Mutations in a minibinder directed at an Acinetobacter DUF7660 protein

A tyrosine next to the C-terminal glutamate marked the site on the target, a DUF7660 domain-containing protein from Acinetobacter. Around it lay acidic side chains and a stretch of nonpolar helical surface. All structures were computed, and each effect on binding was judged from a model's assessment of the interface, not measured.

Target sequence: MNKLNETVEKINTKEDFLEFTQILIEDFSLNKWENNNLADYLEGINSWVDDMDGYFENMKDFDALEKIKKNQLDWKILAKILLAATMYE

Starting binder, 71 residues: MILTIKEVKKLKRKLKKNLGPEEKKYFKKFNFYYTIYLLAKRDGDDDKAEEYFKLMQRAVIIIEILKKKRQ

Folding the sequences together gives this model.
């Protein structure tokens, strides 16, 4: 069982992000994604980004929320988008 | 209450129908919780999956109450 949710929370650097995405690539082969083709995955990214202010507010992740309000991304937020897009419809 | 993925998808389609603005807010919360539930199940984190499943149920109840008040 990979621990993608735990891995994503530990991301700080570019190198952490690269490691995360390698695990995510392998996960596509090991587990069923709701968004399992390119078009659906891109739509998942679009929909999550449209909604994620509400998500971070709901989860009380104020660090992420502050960055998004400033039109800023970091490696962790980017990885969270990629992770959520596997399932978010 | 234990629902299968298939049952949750059927519920999602039913809830999506005839949503007013306030119900749409809680439908979005339902979708957040469902996504986290799926991610937790993939990780084998049963405690987190149970927590977010309960939050899904709460969101459903709120949606149904709001729909009833609007009628």
């Amino acid at each position: 069982m990979n621990k993608l949710n735990e891995t994503v929370e530990k991301i700080n650097t570019k190198e952490d992000f690269l490691e995360f995405t390698q695990i995510l690539i392998e996960d596509f082969s090991l587990n069923k994604w709701e968004n399992n083709n390119l078009a659906d995955y891109l739509e998942g990214i679009n929909s999550w980004v449209d909604d994620m202010d509400g998500y971070f507010e709901n989860m009380k992740d104020f660090d992420a929320l502050e960055k998004i309000k400033k039109n800023q991304l970091d490696w962790k937020i980017l990885a969270k988008i990629l992770l959520a897009a596997t399932m978010y419809e | 209450m234990i629902l299968t993925i298939k049952e949750v998808k059927k519920l999602k389609r039913k809830l999506k129908k005839n949503l007013g603005p306030e119900e749409k807010k809680y439908f979005k919360k339902f979708n957040f919780y469902y996504t986290i539930y799926l991610l937790a199940k993939r990780d084998g984190d049963d405690d987190k999956a149970e927590e977010y499943f309960k939050l899904m149920q709460r969101a459903v109840i709120i949606i149904e109450i709001l729909k009833k008040k609007r009628q």

The binder initially used mainly its second helix, with two lysines on the first adding salt bridges. Each mutant was made from, and compared with, the best design so far, called the incumbent.

(1) L39F was predicted to weaken binding. The leucine, on helix 2, had packed against target L83 and M87, with a backbone hydrogen bond to target N5. With phenylalanine the binder could not be placed reliably, suggesting that extra nonpolar bulk alone did not suit this patch.

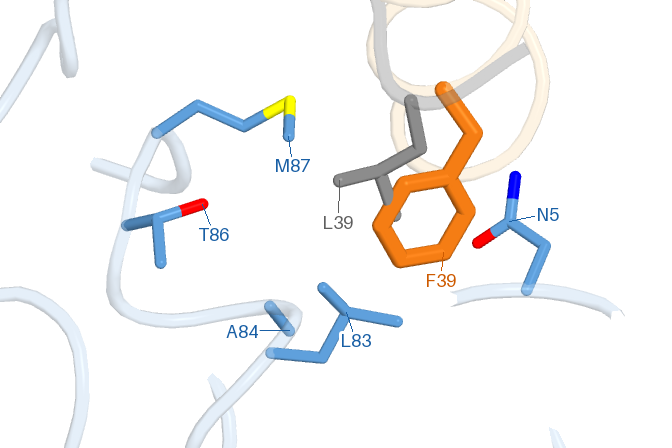
L39F beside target N5, L83 and M87, with the old side chain gray, the new one orange and target residues blue. Each close-up shows one of several predicted models, with close polar atoms joined by dashes; the text follows the consensus of the predictions, so the two can differ.

(2) K28G with F32Y was predicted to strengthen binding, and both were kept. Glycine gave up a salt bridge to target D51, and the binder shifted: ring 32 left target W48, D51, G54 and Y88 to lie against Y55, N58 and M59. Binder K9 and K12 switched their salt bridges to target E43 and D51, respectively. Neither mutation could be credited separately.

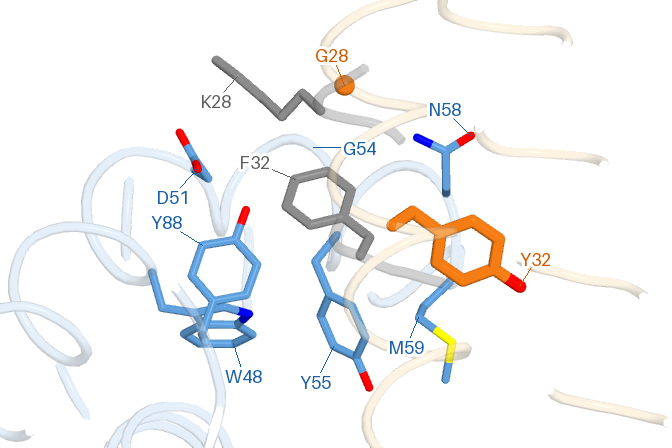
K28G and F32Y among target W48, D51, Y55, N58, M59 and Y88.

(3) K29Q made predicted binding far weaker. The helix 2 lysine had hydrogen-bonded to target N58, and the mutant had no dependable placement. Glutamine can also donate hydrogen bonds, so lysine's reach or charge may have mattered.

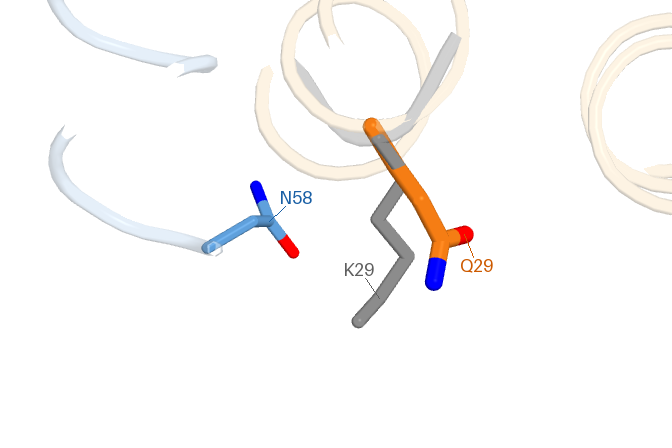
K29Q near target N58, with the mutant laid onto the earlier pose.

(4) Y32V was predicted to weaken binding greatly. Tyrosine had spanned target Y55, N58 and M59, a surface that a short, branched valine probably could not cover. No convincing complex emerged.

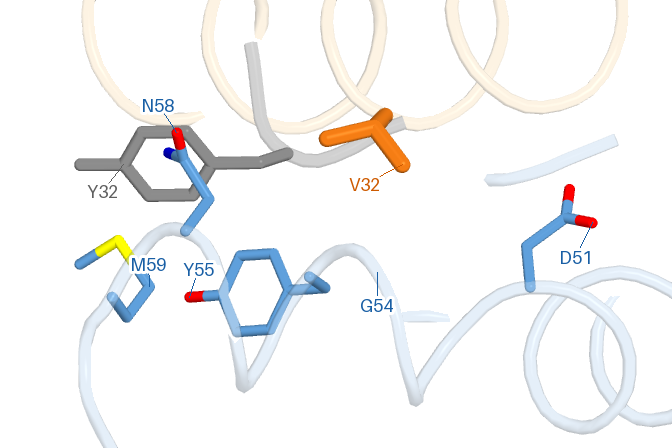
Y32V with target Y55, N58 and M59.

(5) For N31K with Y34K, predicted binding was much weaker. Both original helix 2 residues had engaged target Y88, the asparagine by a hydrogen bond and the tyrosine by packing, and the asparagine also met target D51. Despite the acidic surroundings, two lysines left the docking uncertain.

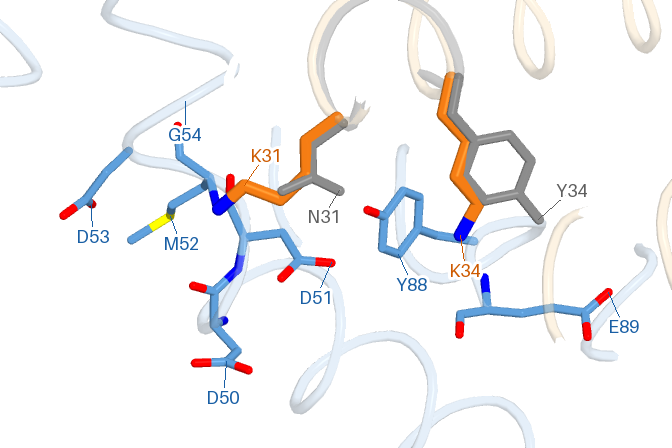
N31K and Y34K laid onto the earlier pose, near target D51, Y88 and E89.

(6) I36F with R42A was predicted to weaken binding sharply. On helix 2, the isoleucine had only grazed target Y55, whereas the arginine had formed a salt bridge with target D27. Crowding by the new ring or loss of the charge pair could explain the unresolved binding mode.

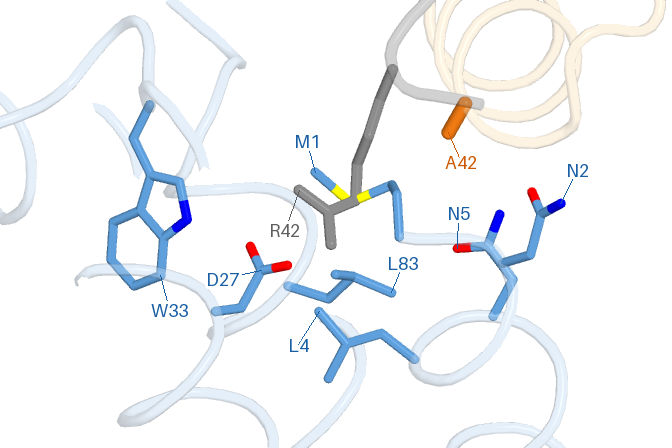
R42A with target L4, N5, D27 and W33.

(7) Y32L with Y34V gave far weaker predicted binding. The mutations removed one ring from target Y55, N58 and M59 and another from target Y88. The model found no trustworthy arrangement, suggesting that hydrophobicity was insufficient at one or both positions.

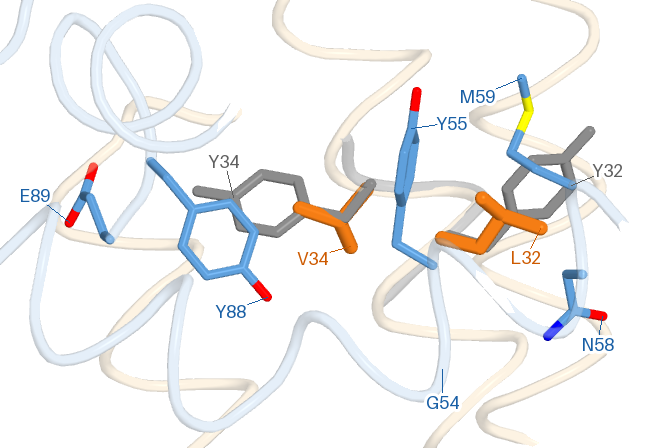
Y32L and Y34V laid onto the earlier pose, beside target Y55, N58, M59 and Y88.

(8) G28H with Y32F was predicted to weaken binding substantially. Glycine had sat lightly against target G54, Y55 and N58, where histidine may have lacked room in the shifted pose. Ring 32 also lost its hydroxyl, and the poorly defined complex could not distinguish these causes.

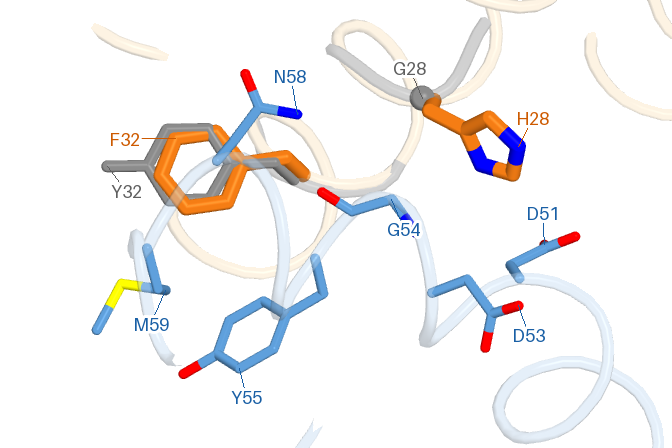
G28H and Y32F laid onto the earlier pose, facing target G54, Y55, N58 and M59.

(9) With K9Y and Y32N, predicted binding was far weaker. The first removed the helix 1 charge that paired with target E43, and the second put a small amide where a ring had covered target Y55, N58 and M59. The binder's position became uncertain.

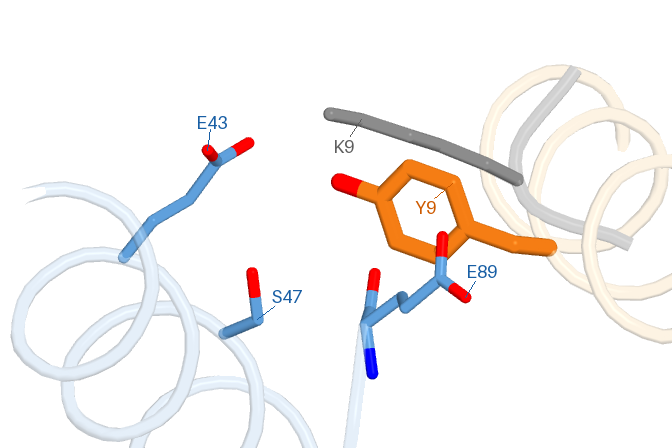
K9Y laid onto the earlier pose, near target E43, S47 and E89.

(10) F27H left predicted binding about the same and was not kept. Either ring merely brushed target D51, consistent with a peripheral spot on helix 2. Elsewhere, gains and losses appeared to balance, as when binder K9 traded target E43 for E89.

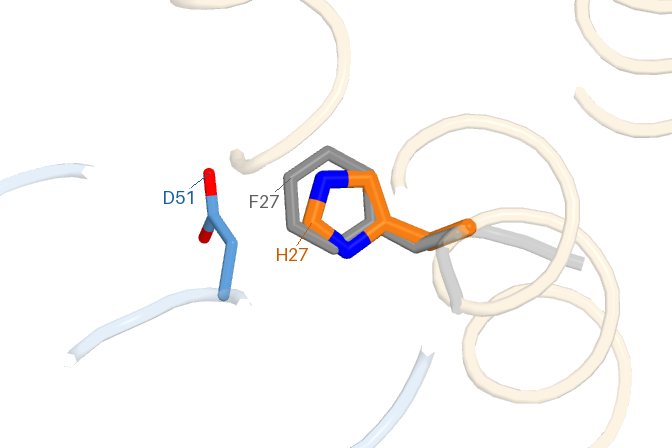
F27H beside target D51.

(11) K12Y with N31Y was predicted to weaken binding severely. The lysine had bonded to target D51 and the E89 backbone, while the asparagine had met target D51 and Y88. No reliable pose remained, perhaps because two large neutral rings fitted this acidic region poorly.

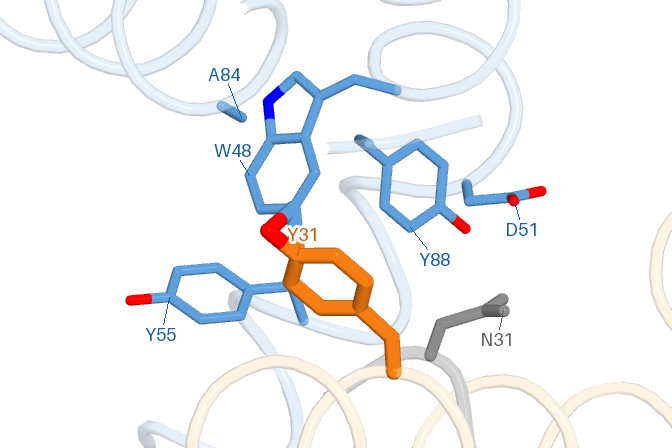
N31Y among target W48, D51, Y55 and Y88.

(12) K29E with D43N weakened predicted binding. Glutamate, unable to donate lysine's hydrogen bond, scarcely reached target N58, while the new asparagine skimmed target M1 and N2. Binder R42 swapped target D27 for E34, and binder L39 lost target N5 and L83. The contacts did not explain why this charge reversal cost less than K29Q.

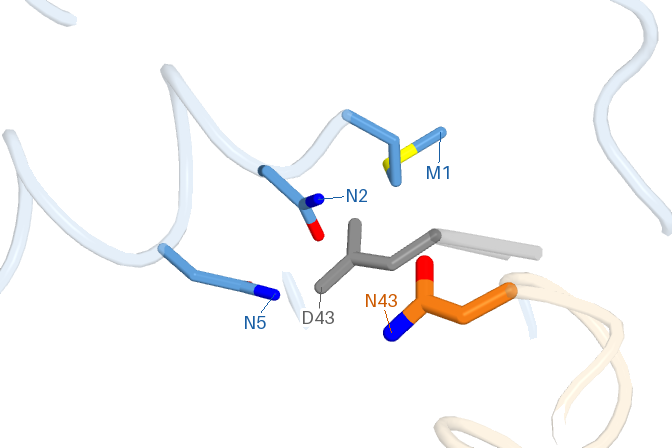
D43N near target M1, N2 and N5.

(13) For I36F with L39I, predicted binding was much weaker. Leucine had rested on target N5, L83 and M87, and isoleucine's different branching may have disturbed that fit. However, this mutant shared both I36F and an uncertain pose with mutant 6, so a ring near target Y55 was also suspect.

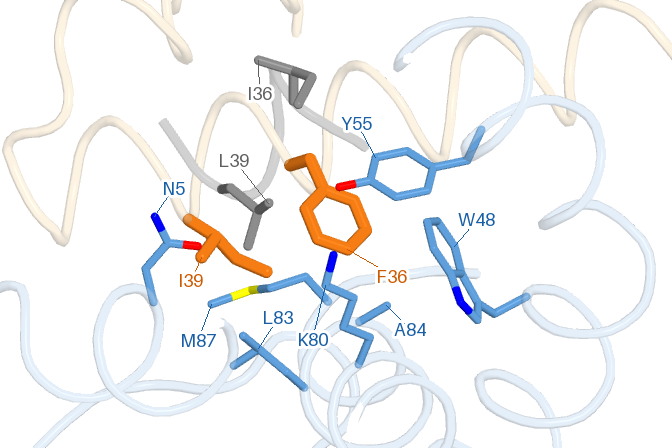
I36F and L39I with target N5, Y55, L83 and M87.

(14) L39Y was predicted to strengthen binding and entered the incumbent. Tyrosine retained leucine's contacts with target N5, L83 and M87, and binder R42 gained packing against target L4. Since phenylalanine had fared worse, the hydroxyl may have suited this partly polar patch, although no new hydrogen bond appeared and L39F had been tested before the binder shifted.

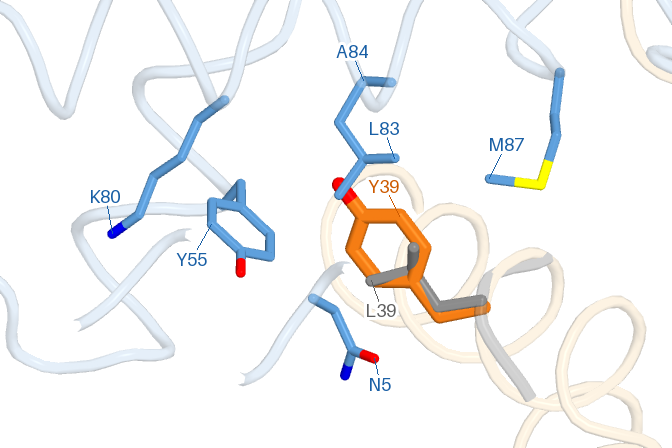
L39Y beside target N5, K80, L83, A84 and M87.

(15) T35I with R42L made predicted binding far weaker. In the middle of helix 2, isoleucine packed against target W48, Y55, A84 and Y88 but forfeited threonine's hydrogen bond to W48. Leucine met target M1 and K32 in place of L4 and the D27 salt bridge. The new packing apparently could not replace the polar pairings.

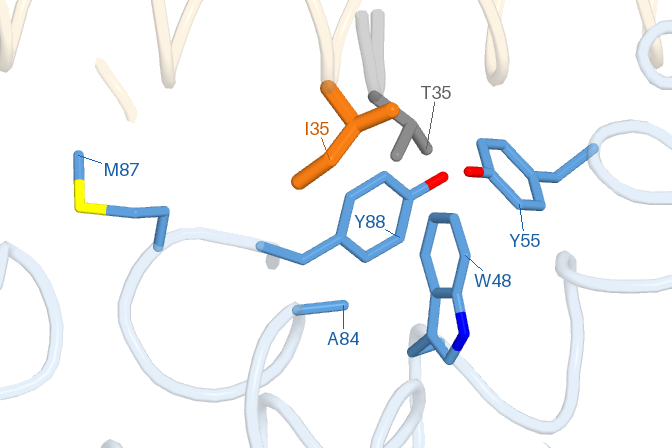
T35I among target W48, Y55, A84 and Y88.

(16) R13K with N31A gave stronger predicted binding, and both were carried forward. Position 13, on helix 1, had no persistent target contact before or after. Alanine lay only lightly against target D51 and Y88, possibly making room for its neighbours: binder F27 now packed against D51, while binder K12 exchanged its hydrogen bond to Y88 for packing and bonded to target S47. The two effects were not separated.

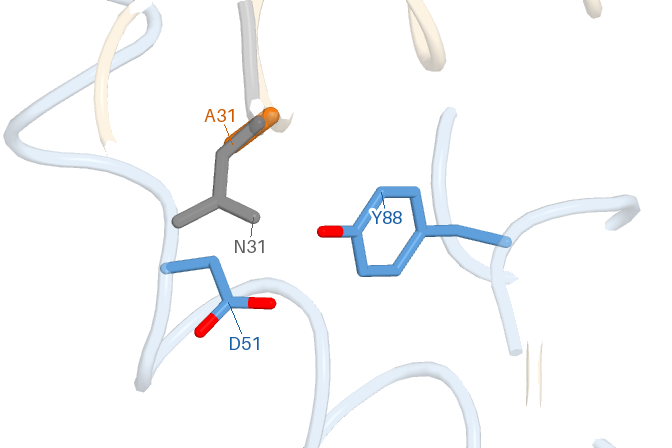
N31A with target D51 and Y88.

(17) Y34W had little effect on predicted binding, and the incumbent stood. Tryptophan lay against target Y88 as tyrosine had, suggesting that either aromatic face sufficed.

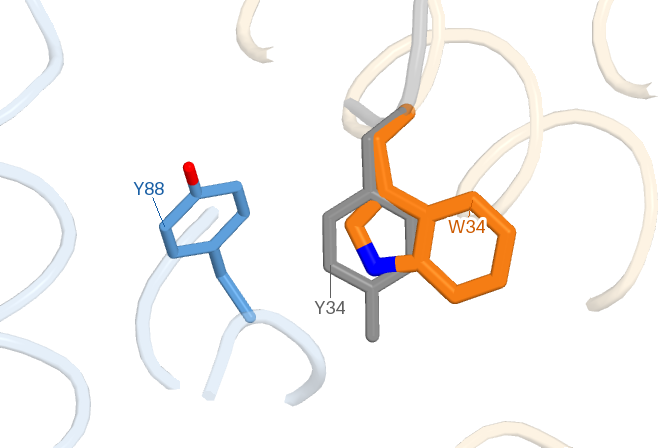
Y34W beside target Y88.

(18) K29F with Y32F was predicted to weaken binding greatly. Position 29 still touched target N58 but lost its hydrogen bond, while ring 32 kept target Y55, N58 and M59. Binder R42 also left target L4. With the local packing preserved, the missing amine or hydroxyl seemed the likelier cause.

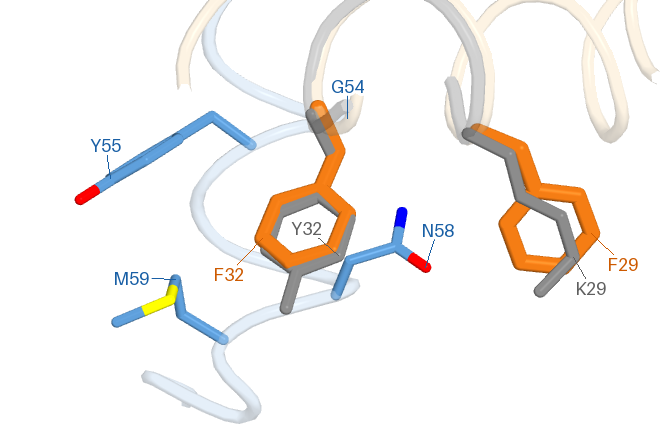
K29F and Y32F facing target Y55, N58 and M59.

(19) I5N with K6N left predicted binding essentially unchanged and was not adopted. On helix 1, the isoleucine had contacted target E34 and E89, and its replacement hydrogen-bonded to E89. Position 6 lost only a glancing contact with that glutamate, so this end of the helix appeared tolerant.

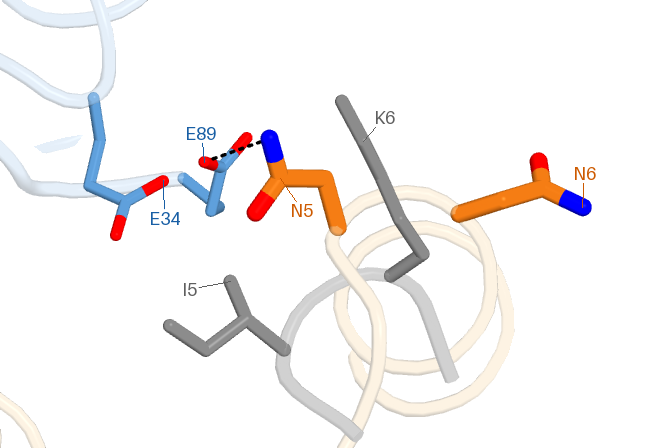
I5N and K6N near target E34 and E89, with the old binder laid onto the new pose.

The best design was mutant 16, carrying R13K, K28G, N31A, F32Y and L39Y. Its interface was modelled with confidence, and its predicted binding was far stronger than that of the starting binder.

Final sequence: MILTIKEVKKLKKKLKKNLGPEEKKYFGKFAYYYTIYLYAKRDGDDDKAEEYFKLMQRAVIIIEILKKKRQ

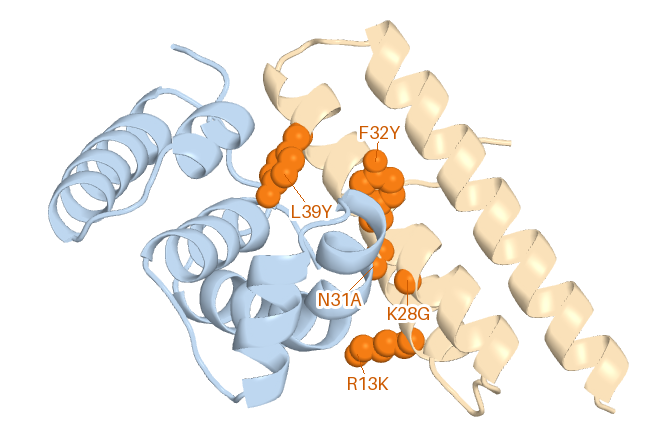
The whole final complex, with the target pale blue, the binder pale orange and side chains that differ from the start as orange spheres.

Overall, the predictions favored a helix presenting tyrosine at position 32 to target Y55, N58 and M59, tyrosine at 39 to target N5, L83 and A84, and tyrosine or tryptophan at 34 to target Y88. Polar partners accompanied the rings: binder K29 for target N58, binder T35 for target W48, and binder R42 for target D27. Small residues were favored at 28 and 31, while binder lysines 9, 12 and 16 matched the acidic patch of target E43, D50 and D51. Binder positions 5, 6 and 27 tolerated the changes tried.

The predictions disfavored replacing binder K29, removing the ring at 32 and, in the starting design, placing phenylalanine at 39. On the less direct evidence of paired mutations, they also argued against bulk at 28, 31 and 36, and against trading hydrogen bonds or salt bridges for larger nonpolar surfaces.